The target was a histidine phosphatase family protein from the Terrabacteria group, possibly a single domain of a larger protein. Its binding site was a helical surface bordered by loops, and the binder was a 118-residue nanobody.

Target sequence: MKTIVLMRHAKSDWGAQYESDFQRPLNTRGLRDAPVMAAFLARHKLLPAMVVTSPAQRARVTADYVVREDMFSGELIEDDRIYLASATMLLDVVHDLPEAIDSVMLVGHNPGMEDLISTLSGGVVRMPTAAIASLRLHTDAWADVQPGSAHLQWLVKPKILR

Starting nanobody: QVQLVESGGGLVQAGGSLRLSCAASGSNVRFGAMGWYRQAPGKERELVAAIDTYYSQRYYADSVKGRFTISRDNAKNTVYLQMNSLKPEDTAVYYCAAASLYTDDEYWGQGTQVTVSS

Residues are numbered sequentially along each chain, without an antibody numbering scheme. The target's site combined a basic region (Arg29, Arg32, Lys159, Arg162) with a less polar patch (Leu31, Pro35, Val61, Tyr65), and also took in Pro25, Thr28, Arg68 and Glu69. The nanobody's CDR3 faced the basic region, while CDR2 lay over the patch. All structures and binding effects here came from computation rather than experiment. Each trial was compared with the parent, the best design up to that point.

The first trial, Ala97Met in CDR3, was predicted to be strongly deleterious. The alanine had only grazed the target's Thr28, and with methionine no reliable pose emerged. There was probably too little room for a long side chain beside Thr28, which the nanobody's Ala33, Tyr37 and Glu106 already surrounded.

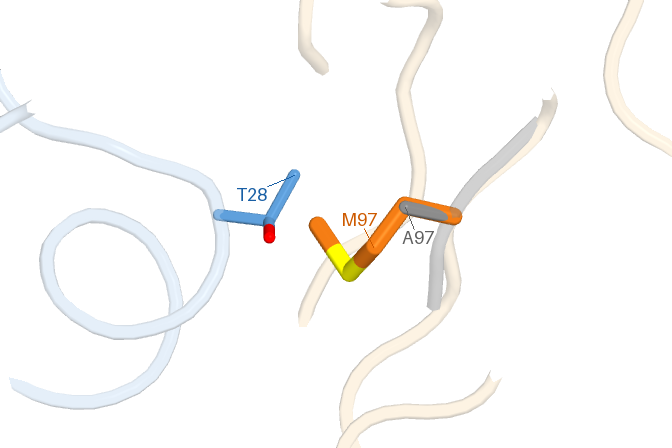
Ala97Met overlaid on the parent's pose near target Thr28, with the old side chain gray, the new one orange and target residues blue. Here and below, any dashes link polar atoms that lie close in one sampled model; some don't hold up in repeat predictions, and the text doesn't count them.

Pairing Gln57Lys with Tyr59Trp in CDR2 was also predicted to be highly deleterious. The glutamine had rested against the target's Tyr65 and the tyrosine against its Pro25, but the variant could not be placed with confidence. Either the added charge or the larger ring could have been responsible.

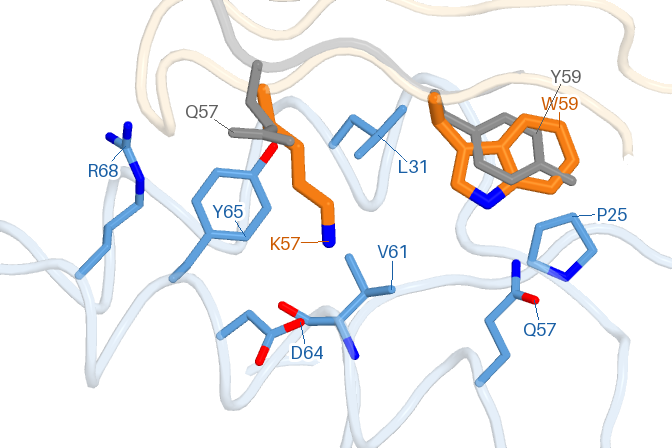
Gln57Lys and Tyr59Trp overlaid on the parent's pose, with target residues including Pro25, Tyr65 and Arg68.

Tyr54Arg, also in CDR2, was predicted to be beneficial and became the parent. The tyrosine had touched the target's Pro35 and Ala39, whereas the arginine touched only Pro35. Arginine can lay its aliphatic stem on a proline while keeping its charge in water, but no new contact at this position explained the gain.

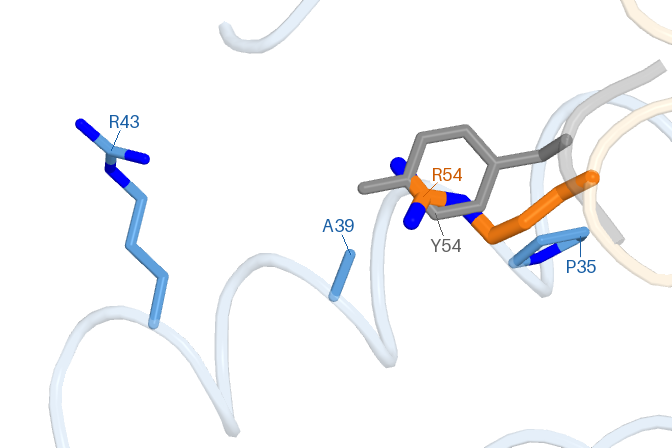
Tyr54Arg beside target Pro35, Ala39 and Arg43.

In CDR3, Ala99Leu was predicted to be severely deleterious. The alanine had sat against the target's Arg32, and leucine left the binding mode uncertain. A methyl group may have been about all that fitted where this loop passed the helix.

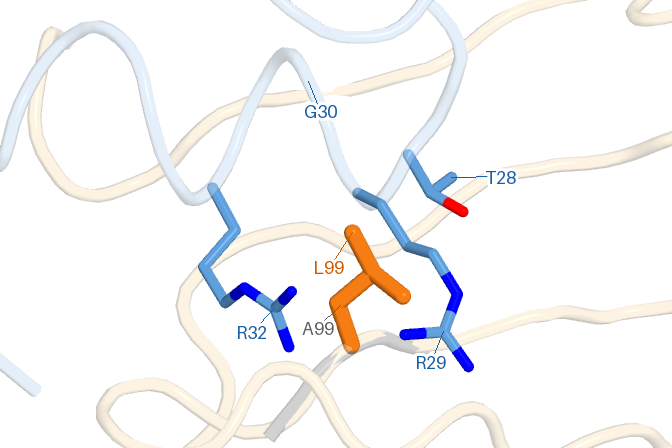
Ala99Leu overlaid on the parent's pose, near target Thr28, Arg29 and Arg32.

A large deleterious effect was predicted for Tyr59Asn. In this parent, the CDR2 tyrosine lay against the target's Leu31, Val61 and Tyr65 and hydrogen-bonded to Tyr65. Asparagine gave no dependable pose, plausibly because a short amide could not replace the ring's nonpolar surface.

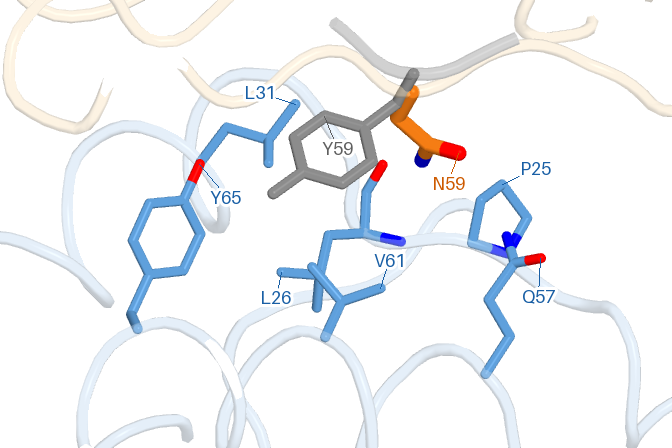
Tyr59Asn overlaid on the parent's pose, near target Pro25, Leu31, Val61 and Tyr65.

Leu101Lys in CDR3 was predicted to be markedly deleterious. The leucine had only brushed the target's Arg32 and Arg162, yet the lysine variant had no convincing placement. Repulsion from those arginines was possible, as was a change in the loop shape that leucine supported.

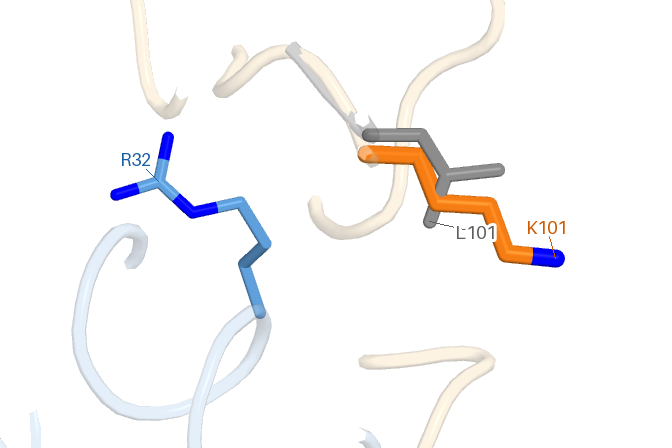
Leu101Lys overlaid on the parent's pose beside target Arg32.

The CDR1 swap Gly32Arg was likewise predicted to be strongly deleterious. The glycine had been in faint contact with the target's Leu31 and Arg32, and the variant yielded no trustworthy complex. A large side chain may have crowded the helix or disturbed a backbone conformation that needed glycine.

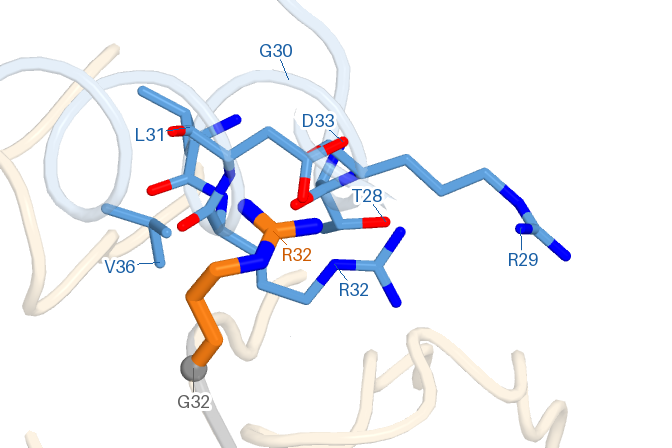
Gly32Arg overlaid on the parent's pose, with target residues including Leu31, Arg32 and Asp33.

Together, Ser100Ala and Thr103Arg in CDR3 were predicted to be beneficial, and both were carried forward. Each position kept its backbone hydrogen bond to the target's Arg32, while position 103 lost its bond to Arg162 in this model. Backbone bonds need no particular side chain, which may be why the swaps were tolerated. The contacts did not explain the improvement, and neither swap could be credited alone.

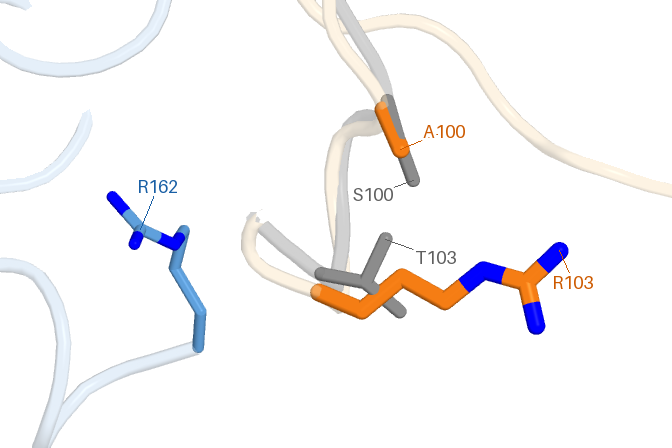
Ser100Ala and Thr103Arg with target Arg162.

The conservative swap Leu101Ile was predicted to be deleterious. Isoleucine kept the light contacts with the target's Arg32 and Arg162 but lost the one with Val36, and the nanobody's Asp52 shifted from target Leu31 to Pro35. Since size and hydrophobicity were preserved, leucine's shape seemed to matter, perhaps in setting the loop's position.

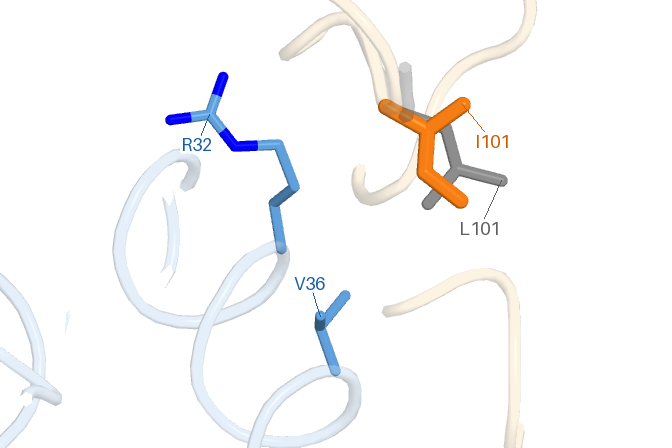
Leu101Ile near target Arg32 and Val36.

Tyr59Arg was predicted to be highly deleterious. The tyrosine, here resting on the target's Pro25, gave way to an arginine that touched target Gly15 and hydrogen-bonded to the backbone of Trp14 and Ala16. These contacts belonged to a different pose, so they were not additions to the parent's interface. As with asparagine, the result suggested that the ring helped hold the original arrangement.

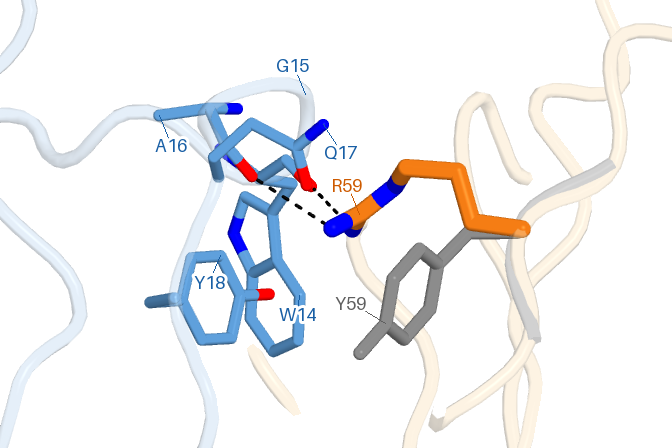
Tyr59Arg, with the parent laid onto the new pose, near target Trp14, Gly15 and Ala16.

For Ala99Glu with Glu106Gln, both in CDR3, the prediction was strongly deleterious. Ala99 had contacted the target's Arg32, while Glu106 had hydrogen-bonded to its Thr28 and formed a salt bridge with its Arg29. No confident complex remained. The pair moved a negative charge from an established partner to a position that had already disfavored a larger residue, so either swap could have done the damage.

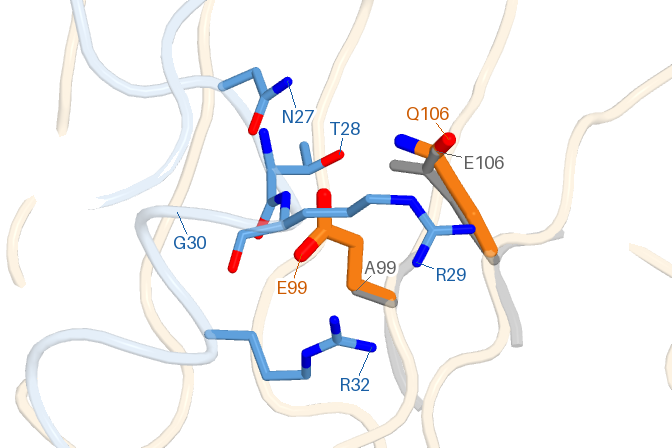
Ala99Glu and Glu106Gln overlaid on the parent's pose, near target Thr28, Arg29 and Arg32.

Gly32Glu in CDR1, combined with Asp104Ser in CDR3, was predicted to be severely deleterious. The glycine had skimmed the target's Leu31 and Arg32. The aspartate had formed salt bridges with target Arg29, Arg32 and Arg162, plus a backbone hydrogen bond to Arg29. The variant had no reliable pose, which could reflect the lost charge pairing, a side chain added at the glycine position, or both.

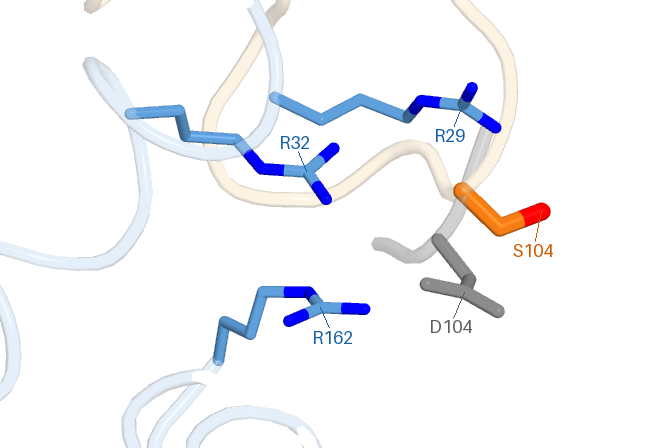
Asp104Ser with target Arg29, Arg32 and Arg162.

Gln57Tyr in CDR2 was predicted to be beneficial and gave a new parent. The glutamine had leaned on the target's Tyr65 and hydrogen-bonded to its Arg68, whereas the tyrosine settled against target Leu31 and Val61. Covering these nonpolar side chains with a ring was apparently worth more than a hydrogen bond that water could replace.

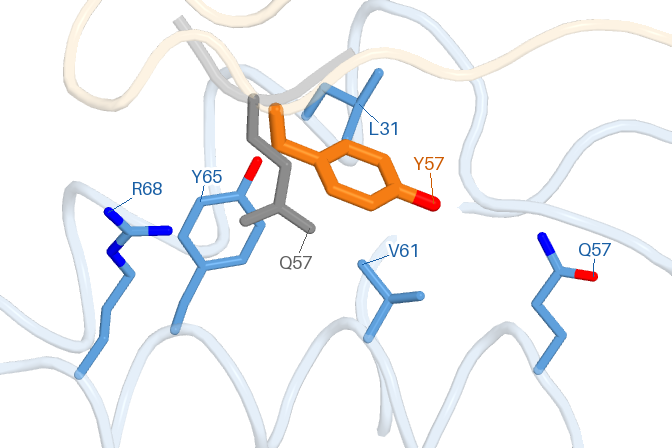
Gln57Tyr among target Leu31, Val61, Tyr65 and Arg68.

The CDR2 pair Arg54Gly and Tyr55Phe was predicted to be markedly deleterious. Arg54 had touched the target's Pro35, while Tyr55 had nestled against its Pro35, Tyr65 and Arg68 and hydrogen-bonded to Glu69. Neither replacement kept a stable contact. The nanobody's framework Tyr37 also lost its hold on target Thr28, although Ala99 gained contact with Arg29. Removing the arginine side chain, the tyrosine hydroxyl or both seemed to loosen the interface well beyond CDR2.

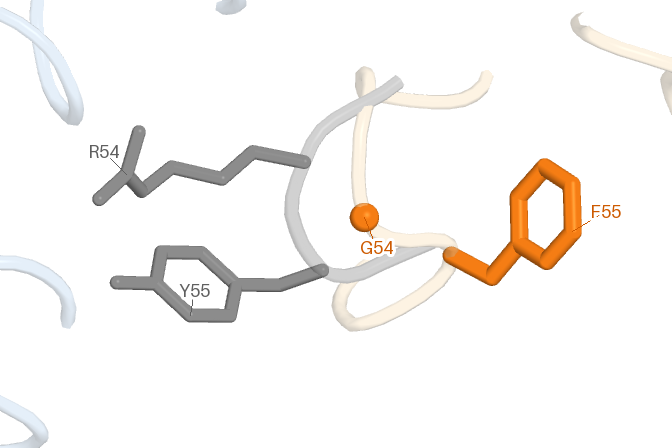
Arg54Gly and Tyr55Phe, with the parent laid onto the new pose and no target residue close enough to draw.

On its own, Tyr55Lys was predicted to be strongly deleterious. Lysine might in principle have paired with the target's Glu69, but it held none of the tyrosine's contacts. The nanobody's Arg54 and Asp52 came away from target Pro35 and Leu31, respectively, and Tyr37 lost a hydrogen bond to Thr28. This pointed to Tyr55 as an anchor for the surrounding interface.

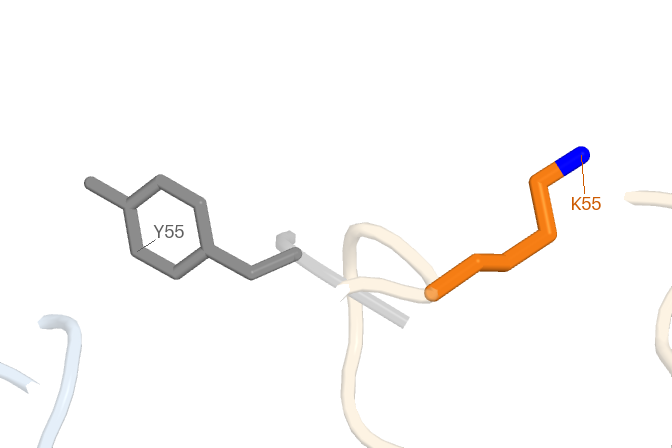
Tyr55Lys, with the parent laid onto the new pose and no target residue close enough to draw.

Arg54Phe with Leu101Asp was predicted to be highly deleterious. Phenylalanine kept the contact with the target's Pro35 and added Val36. Aspartate lost leucine's light touch on Val36 and merely grazed target Arg32 and Arg162, forming no salt bridge. Elsewhere, the nanobody's Ala99 gained contact with target Arg29, but Glu106 lost its salt bridge there and Tyr37 lost its hydrogen bonds to Thr28. The swaps could not be separated, although earlier single trials had disfavored both removing Leu101 and having an aromatic residue at 54.

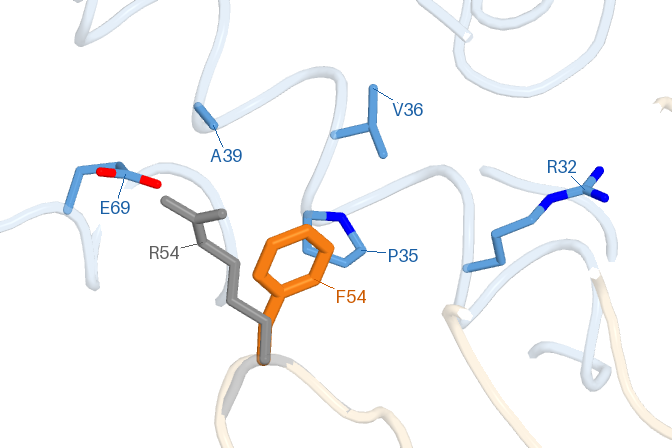
Arg54Phe near target Pro35, Val36 and Ala39.

The best design carried Tyr54Arg, Gln57Tyr, Ser100Ala and Thr103Arg. It was predicted to be far better than the starting nanobody, and its interface was modelled with confidence.

Final nanobody: QVQLVESGGGLVQAGGSLRLSCAASGSNVRFGAMGWYRQAPGKERELVAAIDTRYSYRYYADSVKGRFTISRDNAKNTVYLQMNSLKPEDTAVYYCAAAALYRDDEYWGQGTQVTVSS

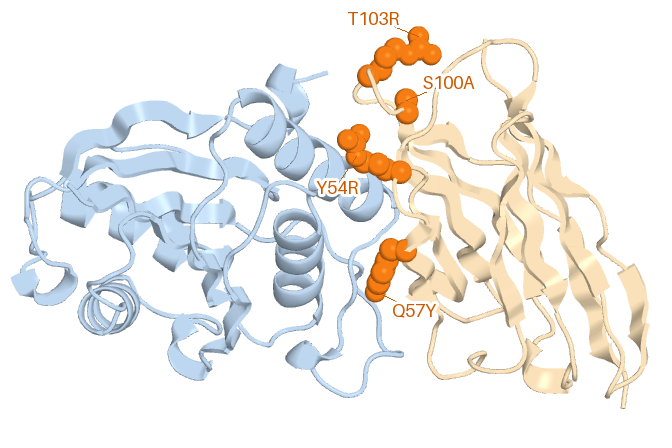
The final complex, with the target pale blue, the nanobody pale orange and the side chains that differ from the start as orange spheres.

For this target, the predictions favored tyrosines across CDR2: at 55 against the target's Pro35, Tyr65, Arg68 and Glu69, at 57 over its Leu31 and Val61, and at 59 near its Pro25. Arginine was preferred to tyrosine at binder position 54. The nanobody's Tyr37 and Glu106 held target Thr28, while Glu106 and Asp104 paired with target Arg29 and Arg162, respectively. These residues looked worth keeping, though none was changed alone. Binder positions 100 and 103 held target Arg32 through their backbone, with alanine and arginine favored as a pair.

The predictions argued against enlarging the nanobody's Gly32, Ala97 or Ala99, replacing Leu101 even with isoleucine, or exchanging Tyr55 or Tyr59 for polar or charged side chains. A position with little contact was not necessarily free to change, and adding acidic residues near the target's arginines was never favored in the combinations tried.